The target in this walk-through was the serine/threonine-protein kinase RsbW from Micrococcaceae, an anti-sigma factor that helps control the bacterial general stress response. The binder was a nanobody, a single antibody domain of 113 residues that meets its target mainly through three loops, CDR1, CDR2 and CDR3. All the structures and effects described here were computed by a model, and none has been confirmed by experiment.

Target sequence: MTDPVVTRSRRGPATSQTVEALQDDLEALWDDACHVAERERMAFTLAVVEAASNVVDHAVPSSPAGVHLSVELTISPDRLTAEIYEINAEPARIDLEESRRMDTLADSGRGLALMRTLLDTVVYERRDGTNVWVLSRTRAPHR
Starting binder sequence: DVQLQASGGGSVQAGGSLRLSCVASQNVVSKFVMGWYRQVPGSQRERVALIYGDKNFYAGSVEGRFTISRDNAKNSIYLQMNNLKPEDSAVYYCRAHYYRIYWGQGTQVTVSS

Computed backbone of the complex, before any changes:
């Protein structure tokens, strides 16, 4: 039995209110993807909310319009994926060392170590003048 | 919902120690990402320490001086703060994160030189 692909998106100013709305979107997403195991839902939610909160807390505006947050969530049979766009933000200086210690948070609160604990993929890149976090977690086997 | 109650703040001289406590209203400490944040007026709230499963995470500014710990039987987390510096002065908040984020009320830590 192949589960359908479920998608959700959220866009708004980089504020705590947008992050709260994103949490509501994730709750609704899990209602539509009830076959996803509790642990997987929790880990993905935590990581997405941490990354969105990083945009709110750390992104530096590149224009007076302010930073905007755009989140695209995809649930597929074999993985959970999020793309988080930092719109109107300066390029971030993020040292994405894959060998960072799990008990050290050298990024001064960005939560990279936590996200890597929760996810299989944490990638930060710049696309067409926009900063993008690419986050994914492989889904657990059906047992 | 989850309620968090932080305590243990106070005034201390530089080099001193304090231990903060945070009690959760439900048995959630073992499954949530639990942590301590701090805020100085006029600044953004910053992450100090997190605990998740058997993993502890610290801000670079407190690593080696602060220790986060958990007691699942008491639904509590703690922050042992040693060798305190004036720049550690802030309101400290505990935070619990599962599907949603829950904040406790703050406890003031004041470190005098």
């Amino acid at each position: 039995m192949t589960d359908p692909v479920v998608t959700r998106s959220r866009r708004g100013p980089a504020t705590s209110q947008t992050v709260e709305a994103l949490q509501d979107d994730l709750e609704a997403l899990w209602d539509d993807a009830c076959h996803v195991a509790e642990r997987e839902r929790m880990a993905f939610t935590l990581a997405v909310v941490e990354a969105a909160s990083n945009v709110v807390d750390h992104a530096v505006p590149s224009s007076p319009a302010g930073v905007h947050l755009s989140v695209e969530l995809t649930i597929s049979p074999d993985r959970l994926t999020a793309e988080i766009y930092e719109i109107n933000a300066e390029p971030a200086r993020i040292d994405l060392e894959e060998s960072r210690r799990m008990d050290t948070l050298a990024d001064s609160g960005r939560g990279l170590a936590l996200m890597r604990t929760l996810l299989d993929t944490v990638v930060y890149e710049r696309r067409d003048g926009t900063n993008v976090w690419v986050l994914s977690r492989t889904r657990a086997p059906h047992r | 919902d989850v309620q968090l109650q932080a305590s243990g703040g106070g005034s201390v001289q530089a080099g001193g120690s304090l231990r903060l406590s945070c009690v959760a209203s439900q048995n959630v400490v073992s499954k949530f990402v639990m942590g301590w944040y701090r805020q100085v007026p006029g600044s953004q709230r910053e992450r100090v320490a997190l605990i998740y499963g058997d993993k502890n995470f610290y801000a670079g500014s407190v690593e080696g001086r602060f220790t986060i710990s958990r007691d699942n039987a008491k639904n509590s987390i703690y922050l042992q703060m040693n060798n305190l510096k004036p720049e550690d002065s802030a309101v400290y908040y505990c935070r619990a994160h599962y599907y949603r984020i829950y904040w406790g009320q703050g406890t003031q830590v004041t470190v005098s030189s």

Residues are numbered sequentially along each chain, not by an antibody scheme. In the starting pose, the nanobody sat mostly on helical parts of RsbW. Its CDR3 supplied His97, which rested on the target's Leu46 and Val49; Tyr98, which hydrogen-bonded to Glu38 and touched Met42; Tyr99, which lay against Trp30, Glu38, Arg41 and Met42; and Arg100, which formed salt bridges with Asp24 and Glu27. From CDR2, Tyr52 hydrogen-bonded to Arg39 and packed against Met42, Leu114, Thr117 and Leu118, while Phe57 covered Ala113 and Leu114. Val33 in CDR1 touched Leu46. Arg47, in the framework, paired with Glu50 and hydrogen-bonded to the backbone of Gly109. This was the first working design, and each variant below was compared with the working design of its moment.

Y52V/Y58V — predicted call: worse. Both mutations were in the binder's CDR2. Tyr52 had combined a hydrogen bond to the target's Arg39 with broad packing, while Tyr58 had no steady contact. The model could not place either valine with confidence. Valine is smaller than tyrosine and has no hydroxyl, so the loss at position 52 probably mattered, though the pair was never separated. The working design stayed as it was.

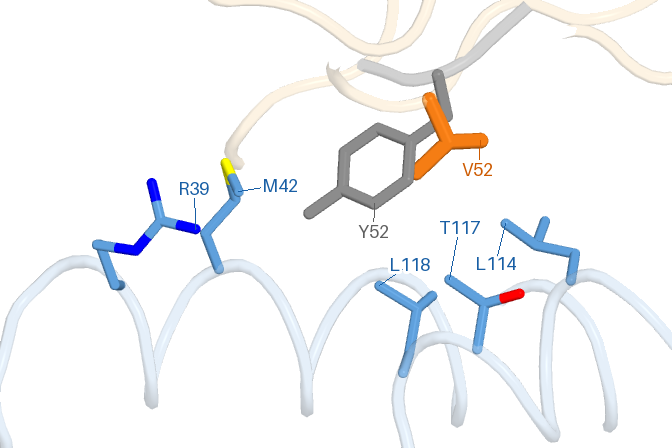
Close-up of Y52V, with the old side chain in gray, the new one in orange and the target's Arg39, Met42, Leu114, Thr117 and Leu118 in blue. The close-ups each come from a single predicted structure, whose polar contacts are dashed; only those that persist from model to model count as bonds in the text.

With F57V in place, the binder was predicted to underperform the working design. Phe57, also in CDR2, had packed against the target's Ala113 and Leu114, and its valine replacement had no reliable position in the model. Valine is still hydrophobic, so the likely problem was size: it offers much less surface than a phenylalanine ring. The mutation was dropped.

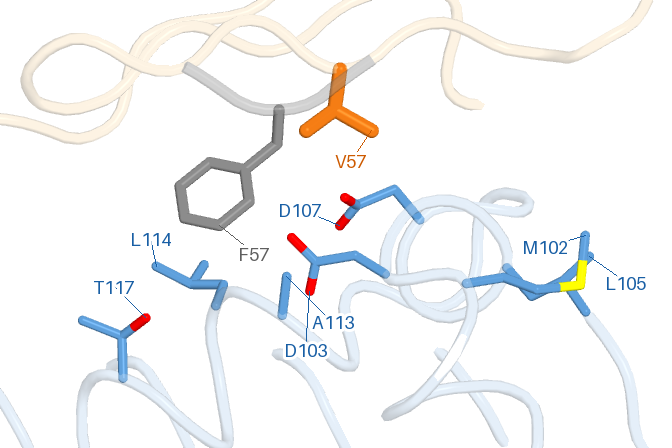
Close-up of F57V, with the target's Met102, Asp103, Leu105, Asp107, Ala113, Leu114 and Thr117.

Benchmarked against the working design, the Y58K/R95N variant ranked about equally for predicted binding. Neither Tyr58 in CDR2 nor Arg95 in CDR3 had held a steady target contact. Lys58 gained a hydrogen bond between its own backbone and that of the target's Leu105, and Asn95 still touched nothing steadily. Elsewhere, Val33 reached Met42, Leu50 reached Leu114, and Tyr99 hydrogen-bonded to Arg41. These gains brought no clear predicted benefit, and the contacts don't show why. The variant was not carried forward.

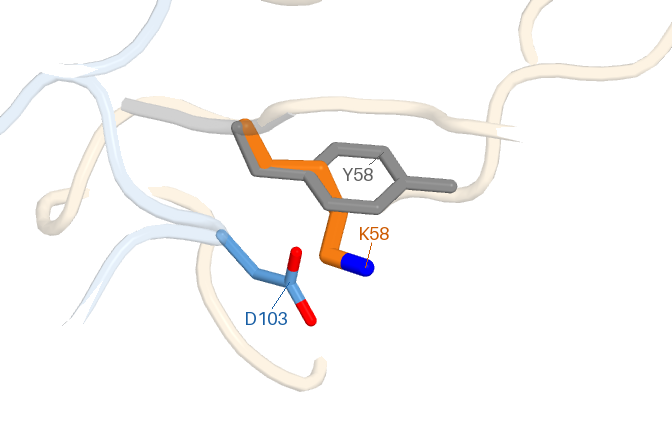
Close-up of Y58K, with the old binder laid onto the new pose and the target's Asp103 shown.

As a result of R100N, predicted affinity decreased sharply. Arg100 in CDR3 had formed salt bridges with two acidic target residues, Asp24 and Glu27. Asparagine is polar but uncharged, so it could not replace those bridges, and the model gave it no dependable placement. Losing the positive charge is the likeliest reason for the drop. Arg100 was kept.

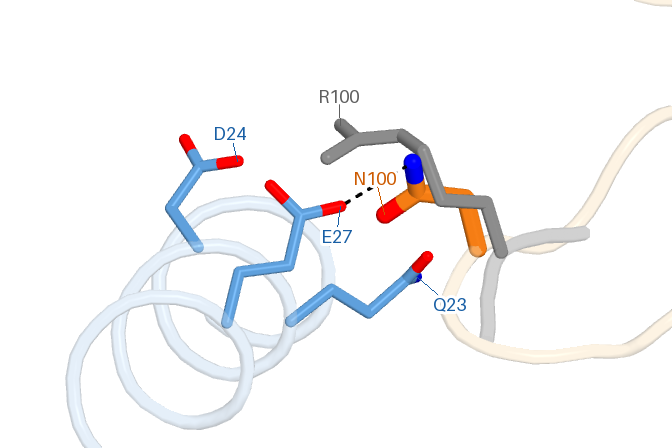
Close-up of R100N, with the target's Gln23, Asp24 and Glu27.

R100E — predicted call: much worse. The same CDR3 position now carried a negative charge in place of a positive one. The salt bridges to the target's Asp24 and Glu27 were no longer possible, and the glutamate's placement was uncertain. Like charges repel, which probably made this acidic patch a poor setting for it. The working design was still the starting sequence.

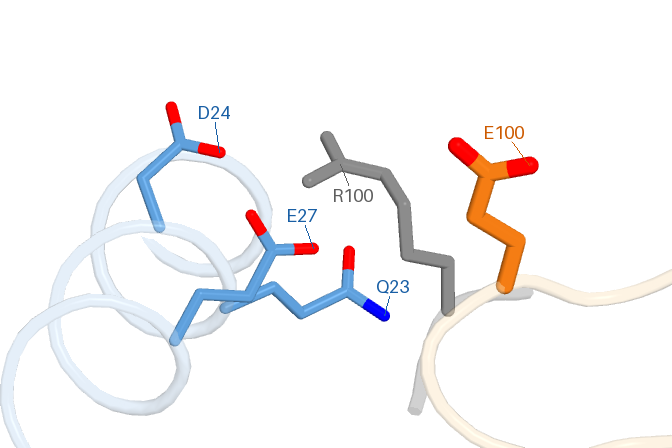
Close-up of R100E, with the target's Gln23, Asp24 and Glu27.

With H97F/Y99F in place, the binder was predicted to outperform the working design. Both mutations were in CDR3. Phe97 kept the contacts His97 had made with the target's Leu46 and Val49 and added Thr45. Phe99 kept all of Tyr99's neighbors, Trp30, Glu38, Arg41 and Met42, and also added Thr45. In CDR2, Leu50 and Phe57 both gained contact with Leu105. A plausible reason is that phenylalanine, being less polar than histidine or tyrosine, suited these largely packing contacts, but the two mutations were never tested apart. Both were carried forward. In this new working design, Arg95 also formed a salt bridge with the target's Glu50.

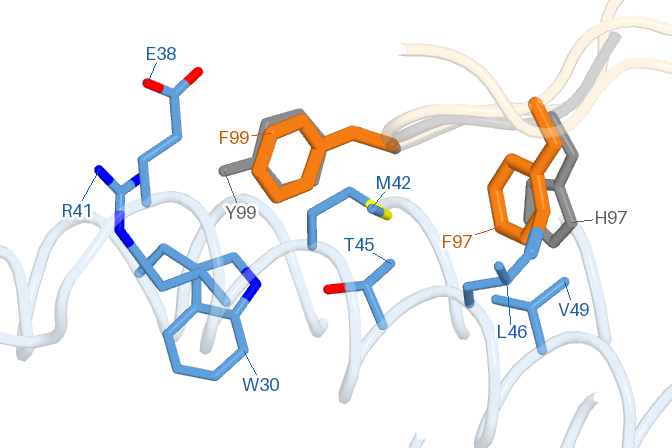
Close-up of H97F and Y99F, with the target's Trp30, Glu38, Arg41, Met42, Thr45, Leu46 and Val49.

Benchmarked against the working design, the R95Y/F97L variant ranked lower for predicted binding. In CDR3, Tyr95 made only slight contact with the target's Glu50, where Arg95 had formed a salt bridge. Leu97 still packed against Leu46 and Val49 but lost Thr45. Contacts from Gln44, Leu50 and Lys55 disappeared as well. The lost charge pairing and the smaller side chain at 97 may both have contributed, and this variant cannot divide the blame. Neither mutation was kept.

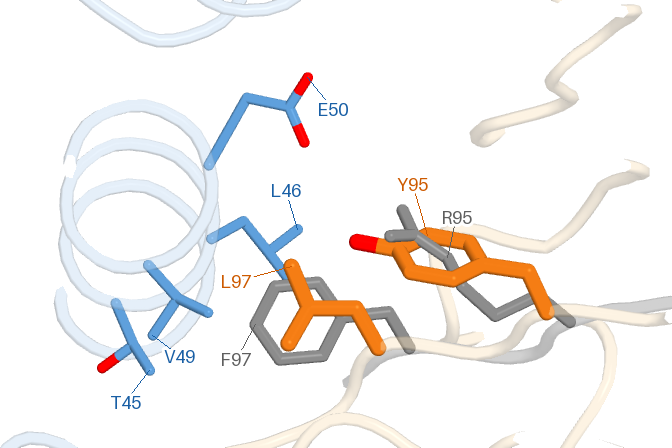
Close-up of R95Y and F97L, with the target's Thr45, Leu46, Val49 and Glu50.

As a result of R95K/R100N, predicted affinity dropped steeply. Before the change, Arg95 had paired with the target's Glu50, and Arg100 had bridged to Asp24 and Glu27 while packing against Gln23. Neither replacement could be placed confidently. Lysine keeps a positive charge, whereas asparagine does not, and R100N alone had already been predicted far worse. That makes position 100 the likelier cause, though the effect of R95K remains unknown. The working design stood.

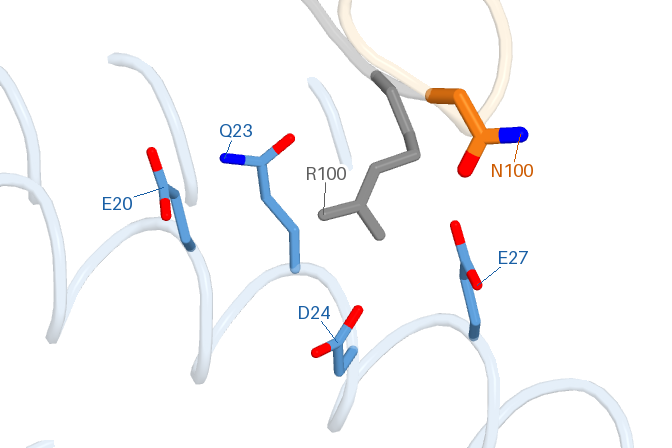
Close-up of R100N, with the target's Glu20, Gln23, Asp24 and Glu27.

V33T/F57N — predicted call: far worse. Val33 in CDR1 had touched the target's Leu46, and Phe57 in CDR2 had packed against Leu105 and Ala113. The model was unsure of both new side chains. Each mutation put a polar group where a hydrophobic one had been, which probably weakened the packing, but their separate shares are unknown. Both were discarded.

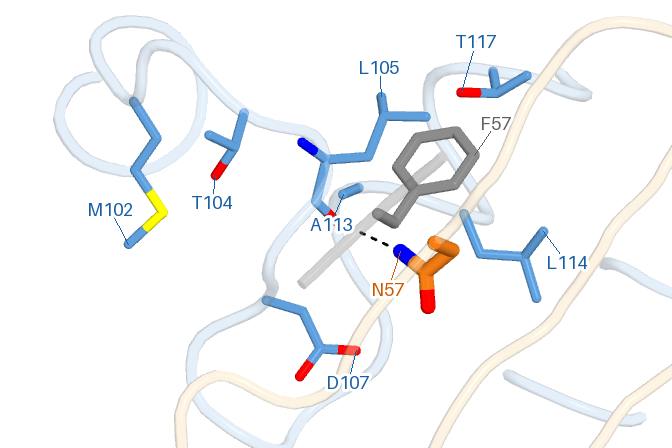
Close-up of F57N, with the target's Met102, Thr104, Leu105, Asp107, Ala113, Leu114 and Thr117.

With F32L in place, the binder was predicted to outperform the working design. Residue 32, in CDR1, had no steady target contact either as phenylalanine or as leucine. Around it, Tyr52 gained the target's Leu114 and Thr117 but lost Met42, while Arg47 and Leu50 each lost Leu105. With contacts both won and lost, the list does not explain the gain. F32L was carried forward all the same.

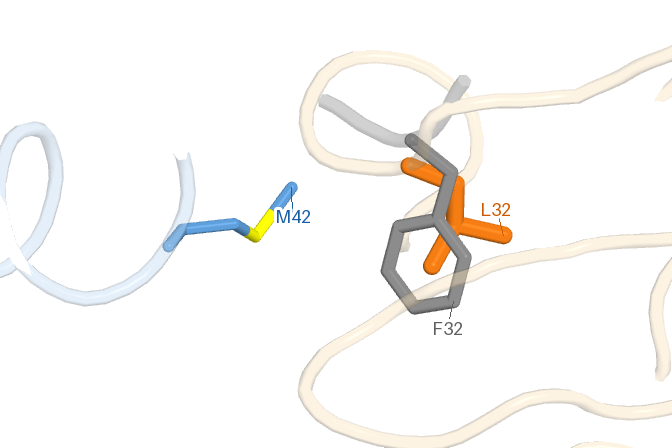
Close-up of F32L, with the target's Met42.

Benchmarked against the working design, the K31W/R100N variant ranked far lower for predicted binding. Lys31 in CDR1 had only grazed the target's Met42, whereas Arg100 now formed salt bridges with Glu20, Asp24 and Glu27. Neither new side chain settled into a trustworthy position. The loss of Arg100's charge again looks like the main problem, as it did when R100N was made alone, and K31W cannot be judged from this pair. The variant was rejected.

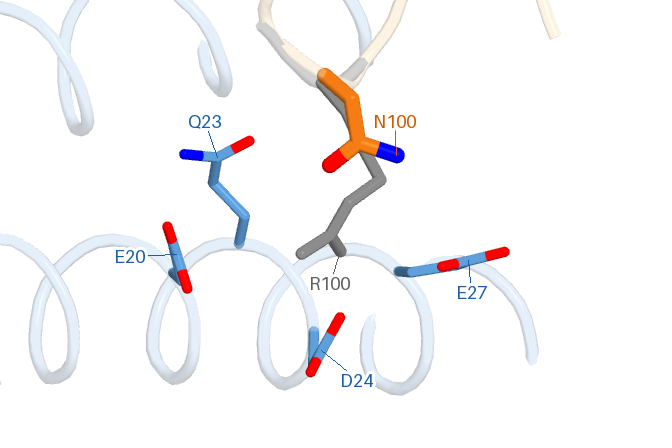
Close-up of R100N, with the target's Glu20, Gln23, Asp24 and Glu27.

As a result of K31S/R95W, predicted affinity held about steady. Ser31 made only marginal contact with the target's Glu38 and Met42. Trp95 gave up Arg95's salt bridge with Glu50 and brushed Leu46 instead. Tyr52 also lost Leu114, and Ile101 lost Val49. Why these losses cost so little is not clear from the contacts, though the salt bridge at 95 was evidently not indispensable in this pairing. With no gain to keep, the working design was unchanged.

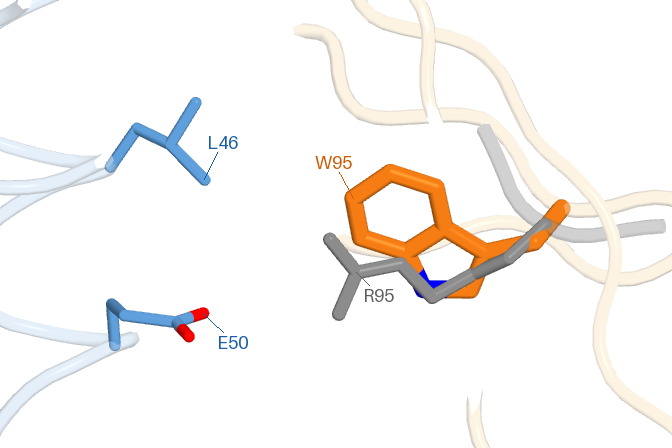
Close-up of R95W, with the target's Leu46 and Glu50.

V33I/Y98F — predicted call: worse. In CDR1, Ile33 kept the target's Leu46 and added Met42. In CDR3, Phe98 still packed against Met42 but lost the hydrogen bond Tyr98 had made to Glu38. Tyr52 also lost Leu114. Phenylalanine lacks tyrosine's hydroxyl, so the missing hydrogen bond is a reasonable suspect, though the pair does not prove it. Val33 and Tyr98 stayed.

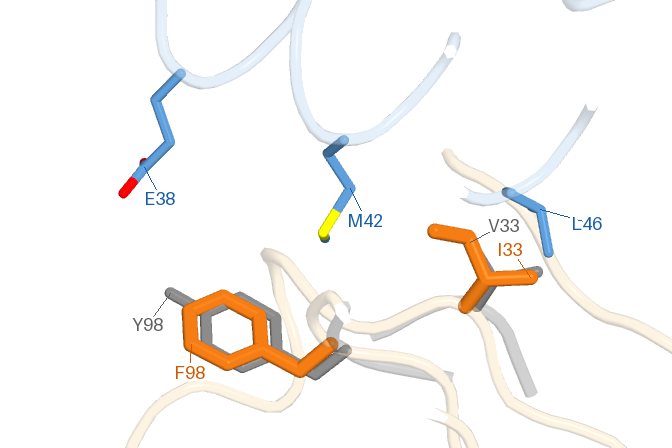
Close-up of V33I and Y98F, with the target's Glu38, Met42 and Leu46.

With F99T in place, the binder was predicted to fall far short of the working design. Phe99 in CDR3 had packed against the target's Glu38, Arg41 and Met42, while Thr99 made only faint contact with Glu27 and Thr45. Tyr98 gained packing on Glu38, but Tyr52 lost Leu114. Threonine is small and has no aromatic ring, so it probably could not fill the space. Phe99 was retained.

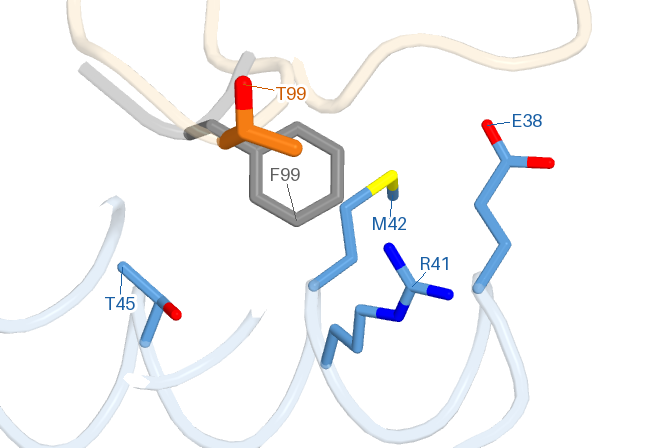
Close-up of F99T, with the target's Glu38, Arg41, Met42 and Thr45.

Benchmarked against the working design, the F57T variant ranked lower for predicted binding. Phe57 in CDR2 had packed against the target's Ala113, Leu114 and Thr117, and Thr57 kept no more than a weak touch on Leu105. As with valine here, the smaller side chain probably covered too little of the surface. The phenylalanine remained.

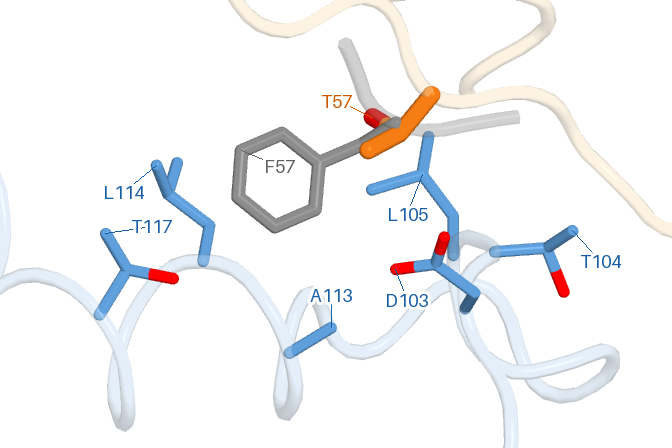
Close-up of F57T, with the target's Asp103, Thr104, Leu105, Ala113, Leu114 and Thr117.

As a result of L50I/G53E, predicted affinity increased. Both mutations were in CDR2. Ile50 kept Leu50's packing on the target's Leu114. Gly53 had made no steady contact, but Glu53 formed a salt bridge with Arg39. That pairing of opposite charges is the clearest new feature, although the two mutations were not tested separately. Both were carried forward.

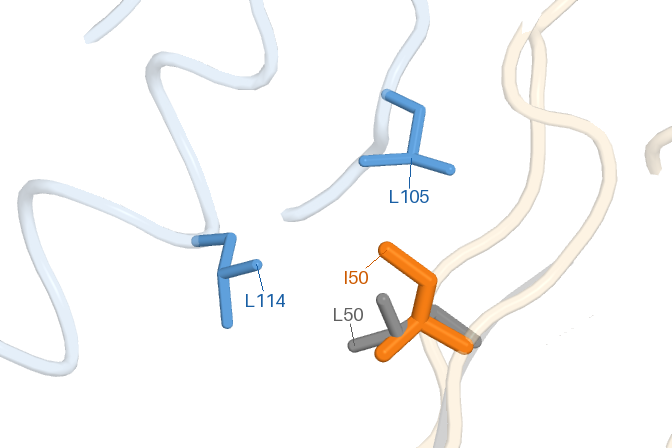
Close-up of L50I, with the target's Leu105 and Leu114.

The overall best was therefore the last working design, carrying F32L, L50I, G53E, H97F and Y99F. It was predicted to bind far better than the starting design, in a pose the model held with confidence.

Final binder sequence: DVQLQASGGGSVQAGGSLRLSCVASQNVVSKLVMGWYRQVPGSQRERVAIIYEDKNFYAGSVEGRFTISRDNAKNSIYLQMNNLKPEDSAVYYCRAFYFRIYWGQGTQVTVSS

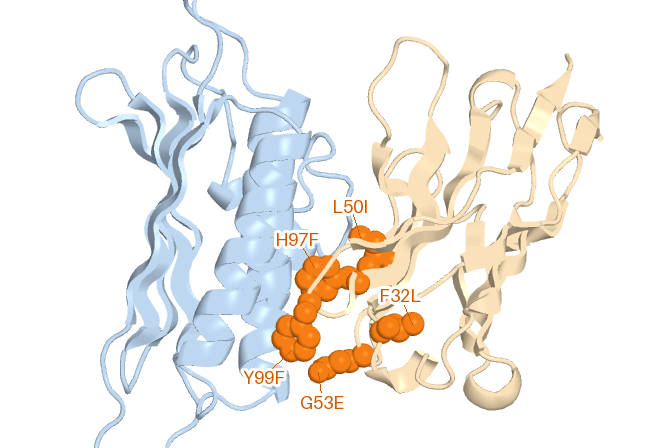
The whole final complex, with the target in pale blue, the binder in pale orange and the side chains that differ from the start as orange spheres.

Taken together, the predictions favor a binder that matches charge at the edges of this RsbW site and packs aromatic rings over its hydrophobic stretches. Position 100 gave the firmest lesson: keep arginine facing Asp24 and Glu27, and avoid asparagine or glutamate. Position 57 favors phenylalanine against Leu105, Ala113, Leu114 and Thr117, since valine and threonine each fell short alone. Position 99 needs a large aromatic near Trp30, Glu38, Arg41 and Met42, not threonine. Phenylalanine at 97 looks favorable over Thr45, Leu46 and Val49, but it was only ever changed alongside another residue. The same doubt covers keeping Tyr52 and Tyr98, and adding Glu53 to meet Arg39. Arg95 can pair with Glu50, yet two pairs of mutations that removed arginine there scored level, so it seems more adjustable. Leucine at 32 was favored for reasons the contacts leave open.